# Interface mutations in a minibinder against an Alicyclobacillus GSKIP domain-containing protein

A helical phenylalanine stands out at the binding site of the target, a GSKIP domain-containing protein from Alicyclobacillus. Both interface helices of an 82-residue minibinder reach this side chain.

Target sequence: MNFESAPIAPILDRIEAISDIICTFDHRLAYTRNERTIEVVFRSHTGAVTAVVLAAEVRADATVEVSASFASPSITEDRVTPAVQSIYANPLPLRGLEEALTAWLARWYGDCIRRLSSSM

Starting binder: NNMDKMEIEEKIFLAEEGLEAFESKVEETGKFDEKVIHRGFDFLSKGLIDLAKEENKKELKKLLKEAKEKKLKELREIIAKR

Backbone model:
Amino acid sequence: MNFESAPIAPILDRIEAISDIICTFDHRLAYTRNERTIEVVFRSHTGAVTAVVLAAEVRADATVEVSASFASPSITEDRVTPAVQSIYANPLPLRGLEEALTAWLARWYGDCIRRLSSSM
Amino acid sequence: NNMDKMEIEEKIFLAEEGLEAFESKVEETGKFDEKVIHRGFDFLSKGLIDLAKEENKKELKKLLKEAKEKKLKELREIIAKR
Repeated sequence: MNFESAPIAPILDRIEAISDIICTFDHRLAYTRNERTIEVVFRSHTGAVTAVVLAAEVRADATVEVSASFASPSITEDRVTPAVQSIYANPLPLRGLEEALTAWLARWYGDCIRRLSSSM
Repeated sequence: NNMDKMEIEEKIFLAEEGLEAFESKVEETGKFDEKVIHRGFDFLSKGLIDLAKEENKKELKKLLKEAKEKKLKELREIIAKR
């Protein structure tokens, strides 16, 4: 039994539900759930892959944080290292999580499509 | 002009494919939660609108809203038959 993973599982359940909904609306999207993360992948028709890793943690002050990090070192800006971006940070009971995550993923999705336009 | 029309049509086609995929899932599961179409389609729409040329955003937003409303009506009818 992994005691450290149990507090985040219900949070990952909600992230997974959103990821599953989003992947329904575009077949190029897929997600994989791991013990502590959910990875969302966009695979273009040409085979190009863009991925984001969504993670959740509960801070000592009971703040729940959901963050995004990029799985690939090939960042669009070659001087910018992969950054962890905070999507959501609120105390329980997780008000507005779905809205914040959906908005963030929509911007990420638009970037995935934009990169197809600039890819030769 | 023809290039603006082509951009809008291309994005509407992608959006309609997403709505058809969702309808197939509703038929498969027998469950329809309107929050799901709002969340999923608004995600898709936002991404497509953000990509479009500024001069095309207003028309694209209108057509996406119309597509969503049409699909909602169709799905409500399908569920009402059950």

The phenylalanine is target F25, and it meets F22 from binder helix 1 and I37 and F41 from binder helix 2. Helix 2 continues along the target helix that carries A106, Y109 and I113. All structures and outcomes described here are computational predictions, without experimental confirmation. Each step mutates the best design so far, called the incumbent, and is judged against it.

## Step 1: G47E

With G47E applied, predicted binding is greatly reduced. Binder G47, on helix 2, lies just within reach of target A106, Y109 and G110, and the glutamate variant cannot be placed reliably on the target. A long, charged side chain probably finds no room where the helices approach so closely. G47 stays.

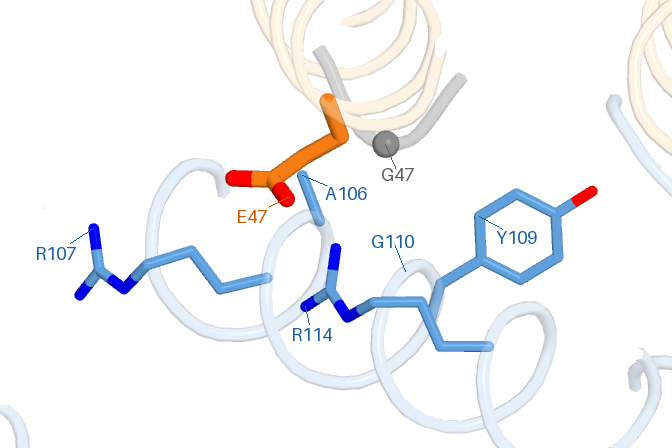
G47E near target A106, Y109 and G110, with the old residue in gray, the new side chain in orange and target residues in blue. In every panel, a dashed line is a polar contact in that particular model; the text counts only contacts that most of the models share.

## Step 2: L44I

The computed result for L44I is essentially unaltered binding. On binder helix 2, leucine rests against target Y109. Isoleucine keeps that contact and reaches target F25, while binder K46 picks up target A103. The added contacts bring no evident advantage, and the incumbent stands.

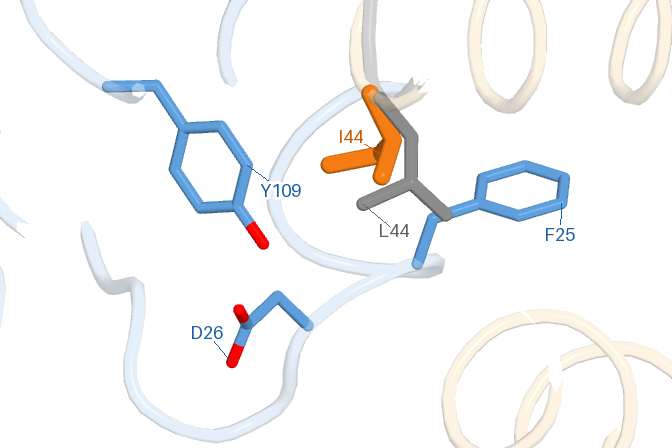
L44I beside target F25, D26 and Y109.

## Step 3: I37Q

In this binder, I37Q is predicted to reduce binding. The helix 2 isoleucine lies against target F25, which glutamine only grazes. The binder shifts: its L51 gains target R107, but its F22 and K25 lose target T24 and its V36 loses target I21. A polar amide seems a poorer neighbor for the aromatic ring, and I37 is retained.

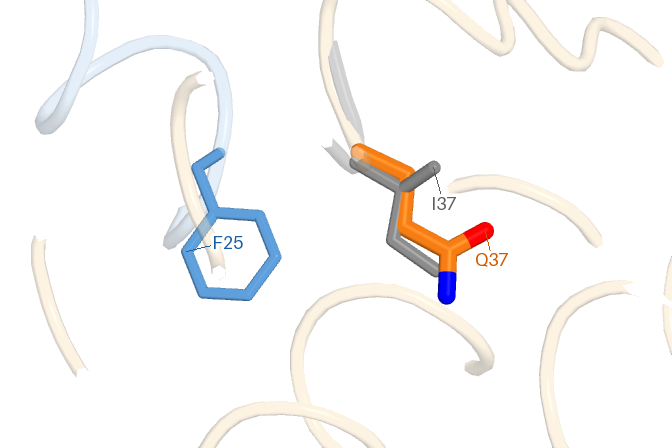
I37Q beside target F25, with the old binder superimposed on the new pose.

## Step 4: R39A

The modelled R39A complex is less tight than that of the incumbent. Binder R39, on helix 2, leans on target I21, which alanine scarcely reaches. As the pose changes, binder V36 moves from target I21 to T24, and binder F22 and K25 lose their contacts with target T24. A methyl group may be too little at this position. The mutation is dropped.

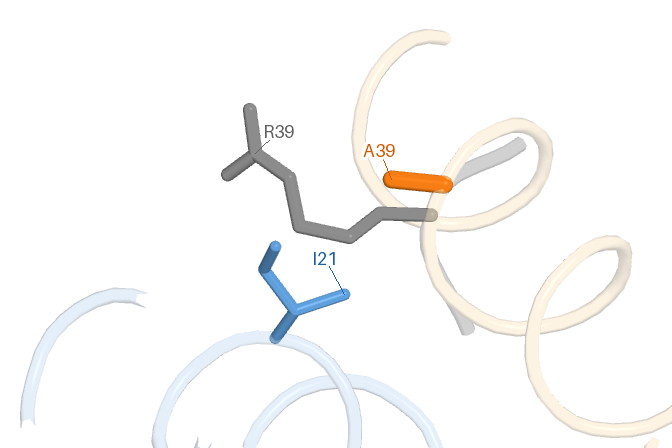
R39A beside target I21, with the old binder superimposed on the new pose.

## Step 5: V36L

Variant V36L is predicted to be affinity-lowering. On binder helix 2, valine contacts target I21, whereas leucine settles on target T24. The binder moves, and its L51 loses target I113. The longer side chain may displace the helix enough to disturb a contact several turns away. V36 remains.

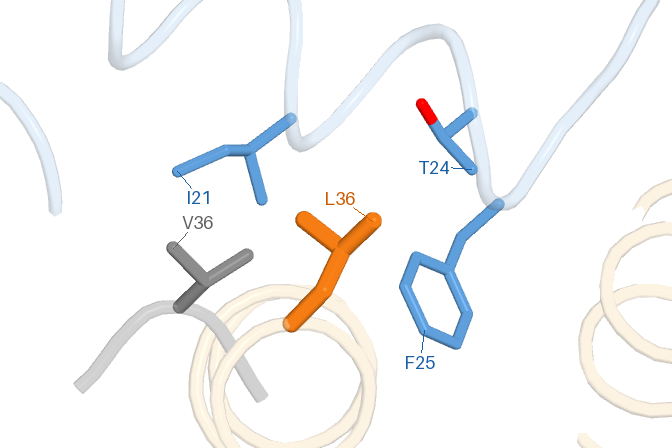
V36L with target I21, T24 and F25.

## Step 6: F22Y and F43N

All told, the variant with F22Y and F43N is expected to bind far more weakly. In the incumbent, F22 of helix 1 covers target T24 and F25, while F43 of helix 2 sits among target I22, L29, L105, A106 and Y109. The variant has no dependable binding mode and is discarded. This step alone cannot divide the loss between the mutations.

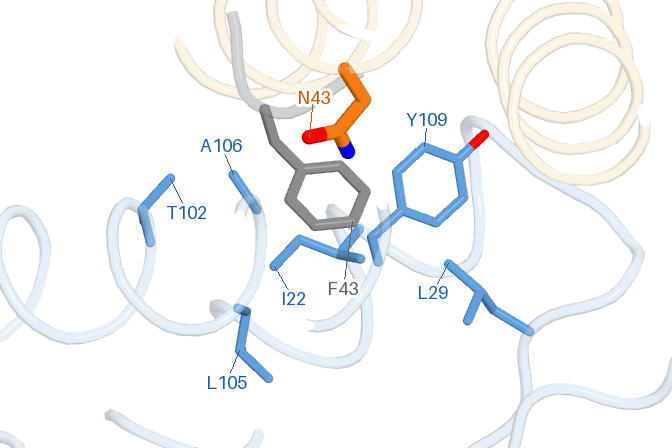
F43N in the double variant, overlaid on the earlier pose, among target I22, L29, L105, A106 and Y109.

## Step 7: F43N

With F43N applied alone, modelled binding is again greatly reduced. No convincing complex forms once asparagine replaces the binder ring that lay between target I22, L105 and Y109. A small polar amide presumably cannot fill this hydrophobic pocket. F43N thus suffices to explain the previous result, leaving the effect of F22Y unknown. F43 is kept.

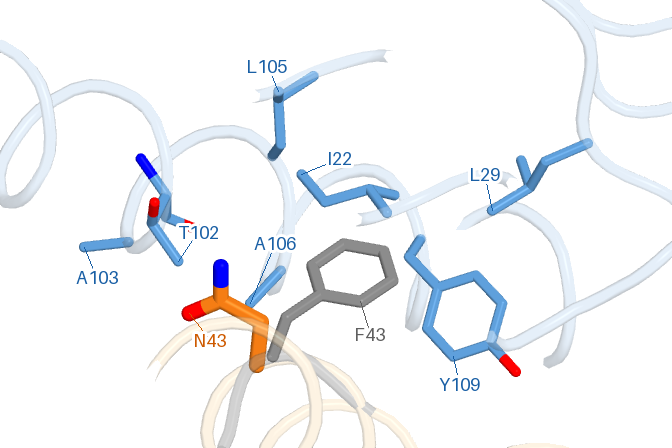
F43N alone, overlaid on the earlier pose, among target I22, L29, L105, A106 and Y109.

## Step 8: G18Y

Computation gives much weaker binding for G18Y. Binder G18, on helix 1, skims target T24 and F25, and with tyrosine there the binder finds no reliable placement. The bulky ring probably collides with this stretch of the target. The incumbent is unchanged.

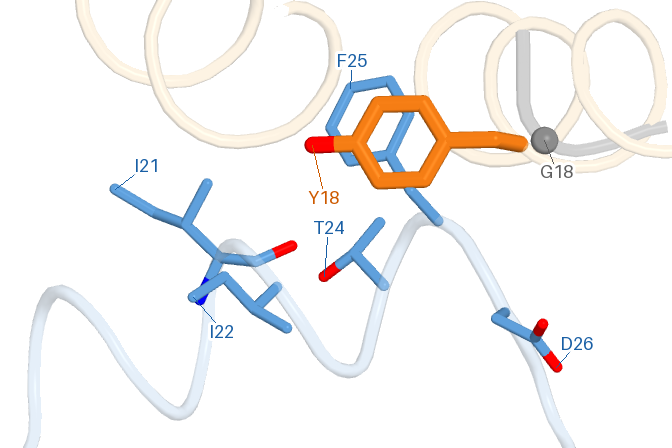
G18Y overlaid on the earlier pose, near target I21, I22, T24, F25 and D26.

## Step 9: G40V

In this binder, G40V sharply reduces predicted binding. Binder G40, on helix 2, lightly touches target I21 and F25, and the valine variant yields no trustworthy pose. Glycine likely permits a close approach that a branched side chain blocks. G40 stays.

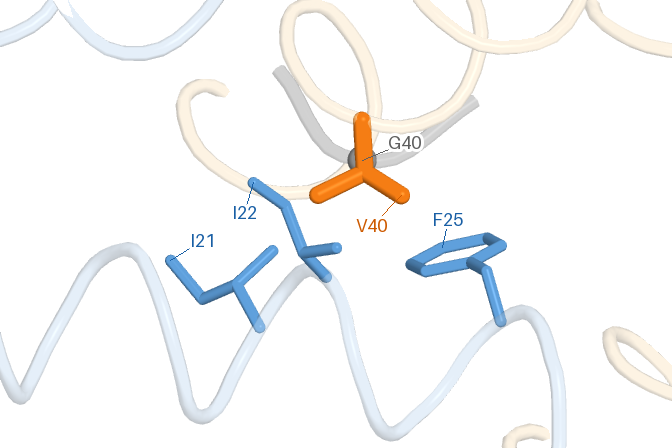
G40V overlaid on the earlier pose, near target I21, I22 and F25.

## Step 10: F22W

The F22W complex is predicted to hold less tightly than that of the incumbent. On binder helix 1, tryptophan keeps the contact with target F25 and hydrogen-bonds to its backbone, but leaves target T24. In the shifted pose, binder L51 gains target R107, while binder K25, V36 and F43 lose target T24, I21 and L105, respectively. The new bond apparently fails to repay the cost of accommodating a larger ring, and F22 is retained.

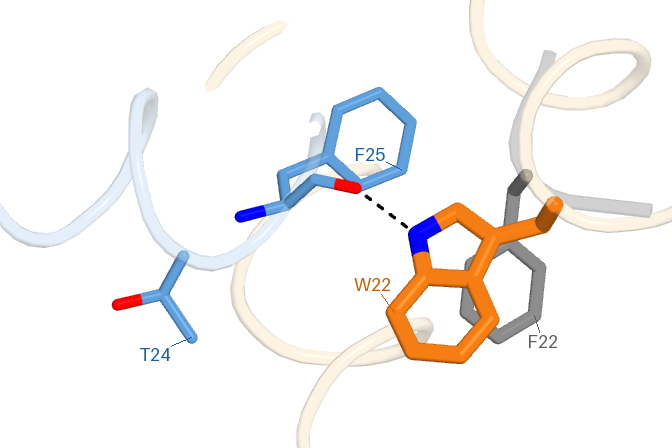
F22W beside target T24 and F25, with the old binder superimposed on the new pose.

## Step 11: G47N

Variant G47N is computed to be strongly affinity-lowering. The light contact of binder G47 with target A106, Y109 and G110 again gives way to an uncertain pose. Because neutral asparagine fares like glutamate, size is a likelier cause than charge. Glycine remains.

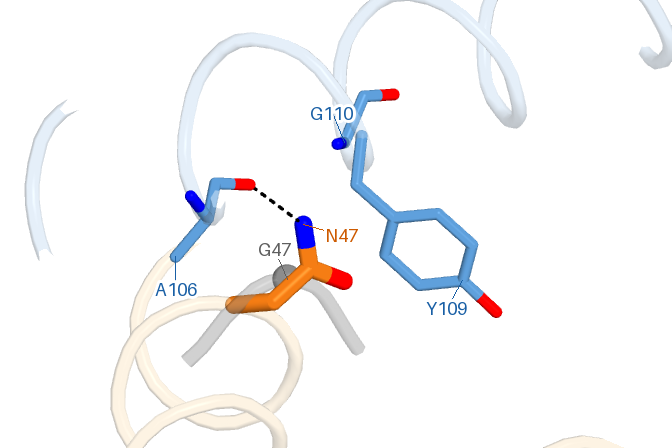
G47N facing target A106, Y109 and G110.

## Step 12: R39N

Overall, the R39N variant is expected to bind about as well as the incumbent. Asparagine gives up most of the arginine's contact with target I21, and the pose shifts with the same losses seen for alanine. Here, however, binder V36 gains target F25 as well as T24, and binder F43 reaches target I21. These contacts may supply compensation that R39A lacks. The incumbent keeps R39.

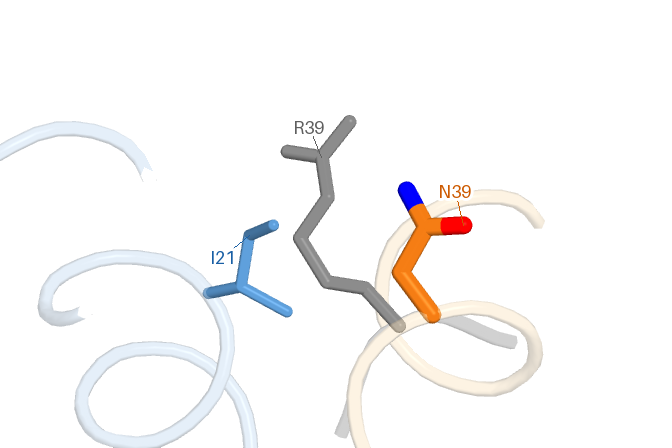
R39N beside target I21, with the old binder superimposed on the new pose.

## Step 13: L14I

With L14I applied, predicted binding is greatly enhanced. On binder helix 1, leucine only brushes target R28, whereas isoleucine nestles against target I113. Binder K46 also gains target A103, although that contact accompanied no benefit in L44I. Branching closer to the backbone seems to direct the same hydrophobic bulk toward a nonpolar partner. L14I is carried forward in the new incumbent.

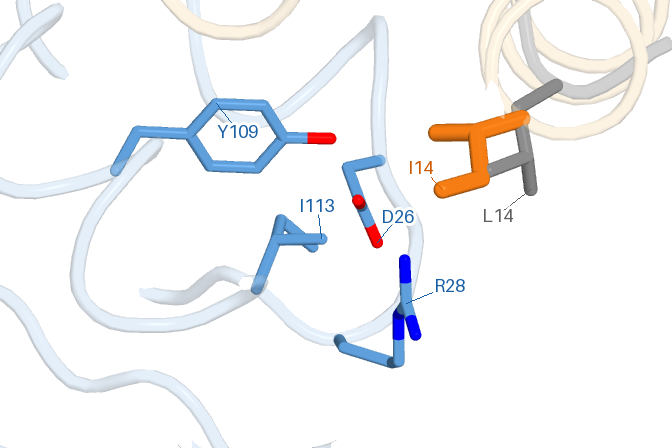
L14I with target D26, R28, Y109 and I113.

## Step 14: L48M

The calculation for L48M indicates much weaker binding. Leucine and methionine at this position of binder helix 2 both make only marginal contact with target Y109, and the variant loses the contact between binder K46 and target A103. These small differences do not explain so large a drop. L48 is kept.

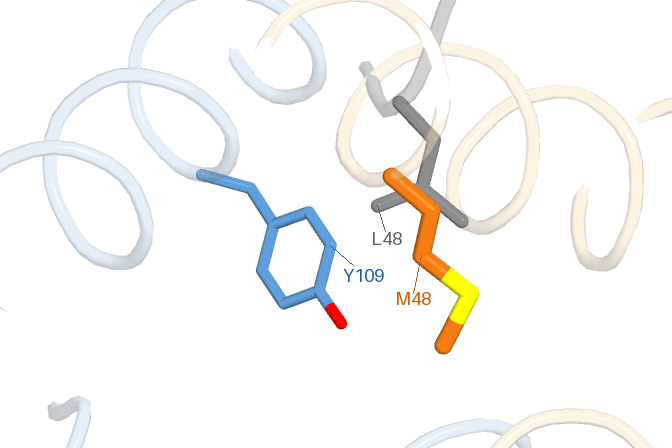
L48M beside target Y109.

## Step 15: G18A and D50L

In this binder, G18A and D50L together are predicted to boost binding. On helix 1, alanine fits against target F25 and Y109, where glycine only skimmed the surface. On helix 2, aspartate hardly reached target R107, while leucine lies across target E99, T102 and A103.

The pose shifts, so that binder F13, I14 and E17 gain target S117, G110 and I113, respectively, while binder F22, V36 and I37 draw away from target T24, I21 and F25. A methyl group apparently fits where tyrosine did not, and leucine offers more nonpolar surface, but neither mutation can be credited separately. Both enter the incumbent.

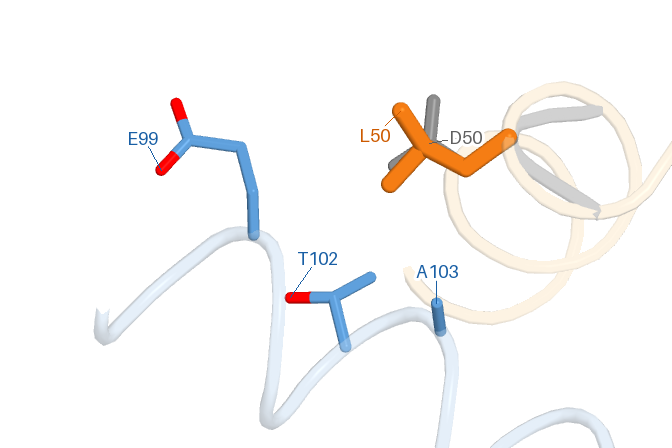
D50L with target E99, T102 and A103, with the old binder superimposed on the new pose.

## Step 16: F13D

The modelled F13D complex is far less tight than that of the incumbent. Binder F13, on helix 1, rests on target S117, whereas aspartate makes no persistent target contact. Binder A18 also loses target Y109. The ring may help seat this part of the helix in a way that a short, charged group cannot. F13 stays.

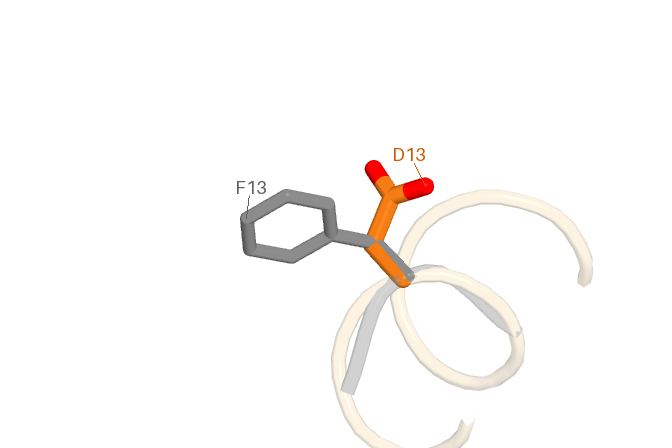
F13D, with the old binder superimposed on the new pose and no target residue near enough to draw.

## Step 17: I37F

Variant I37F is predicted to be affinity-enhancing. In the current pose, I37 of binder helix 2 only grazes target F25, and phenylalanine does the same. The gain in contact lies elsewhere, between binder I14 and target Y109. Local contacts do not account for the improvement, which may be indirect. I37F joins the incumbent.

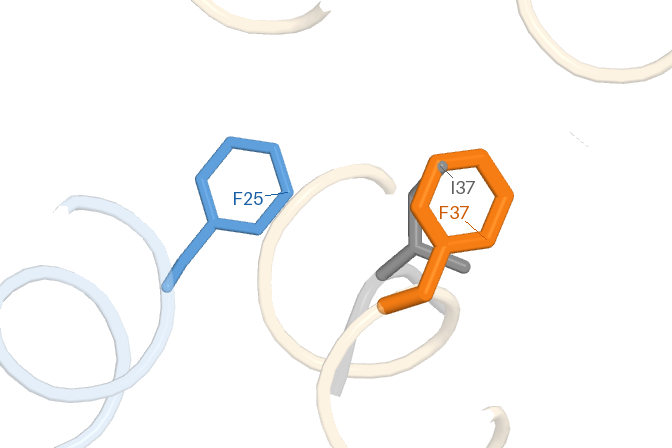
I37F beside target F25.

## Step 18: A21T

On balance, the A21T variant is computed to bind much like the incumbent. Binder A21, on helix 1, lies at the edge of the target loop of D26, H27 and R28. Threonine presses against target R28 and hydrogen-bonds to it, and binder E17 forms a salt bridge with the same arginine. These polar interactions may only replace those previously made with water. The mutation is not adopted.

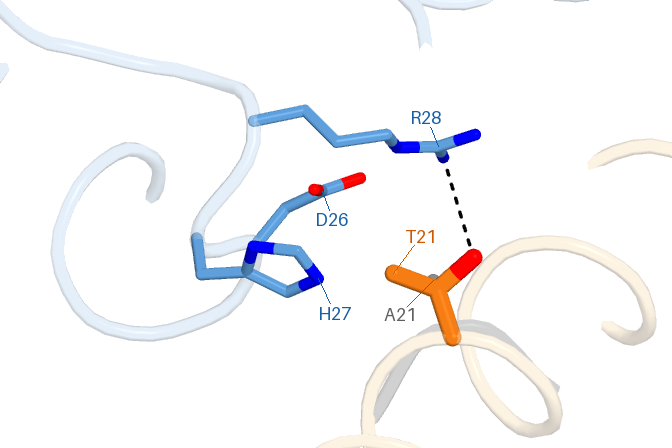
A21T beside target D26, H27 and R28.

## Step 19: F41V

With F41V applied, predicted binding is roughly maintained. Phenylalanine and valine at this position of binder helix 2 both contact target F25, which suggests that a smaller hydrophobic side chain is sufficient. The incumbent keeps F41.

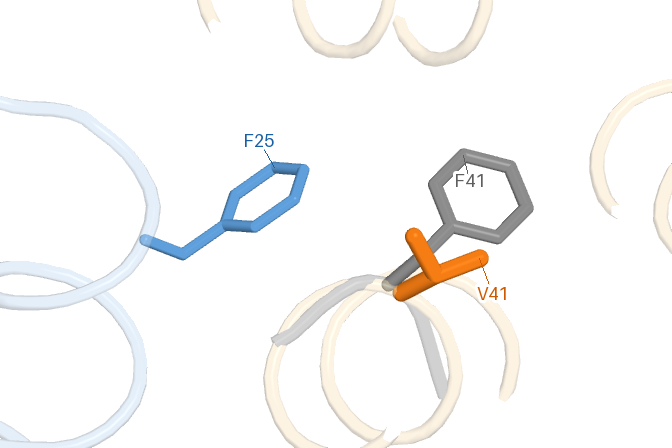
F41V beside target F25.

## The design with L14I, G18A, I37F and D50L

The best design overall is the incumbent from step 17, which is predicted to bind far more strongly than the starting binder.

Final binder: NNMDKMEIEEKIFIAEEALEAFESKVEETGKFDEKVFHRGFDFLSKGLILLAKEENKKELKKLLKEAKEKKLKELREIIAKR

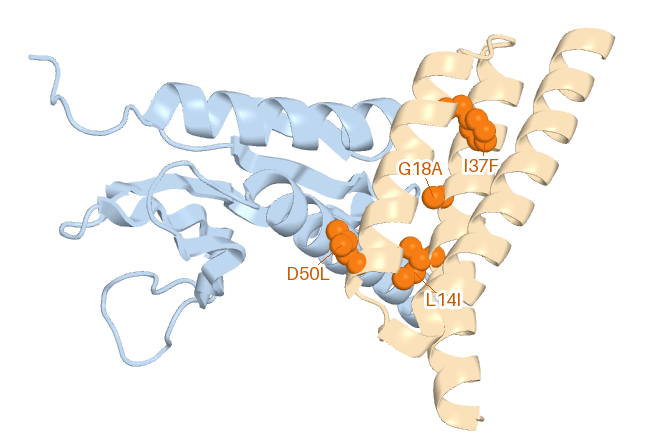
The whole final complex, with the target in pale blue, the binder in pale orange and the side chains that differ from the start as orange spheres.

The predictions favor a largely hydrophobic binder face fitted around target F25 and Y109. On binder helix 2, they favor a large nonpolar anchor, F43, which in the final complex lies among target I18, I21, I22, T102 and L105. On binder helix 1, they favor isoleucine at 14, now against target Y109 and G110, and phenylalanine at 13 and 22, against target I113 and F25, respectively. Binder A18 and L50 are favored as a pair, with the leucine extending the interface over target E99, T102 and A103. Binder F37 and L48 are also preferred, although their contacts do not show why.

Some binder positions allow a choice: phenylalanine or valine at 41, leucine or isoleucine at 44, and arginine or asparagine, but not alanine, at 39. Added polar bonds to target R28 bring no clear predicted gain. The models argue against replacing binder G40 or G47 with bulkier residues, and against oversized side chains such as tyrosine at 18, tryptophan at 22 or leucine at 36. They likewise disfavor polar or charged replacements for the hydrophobic side chains at binder positions 13, 37 and 43.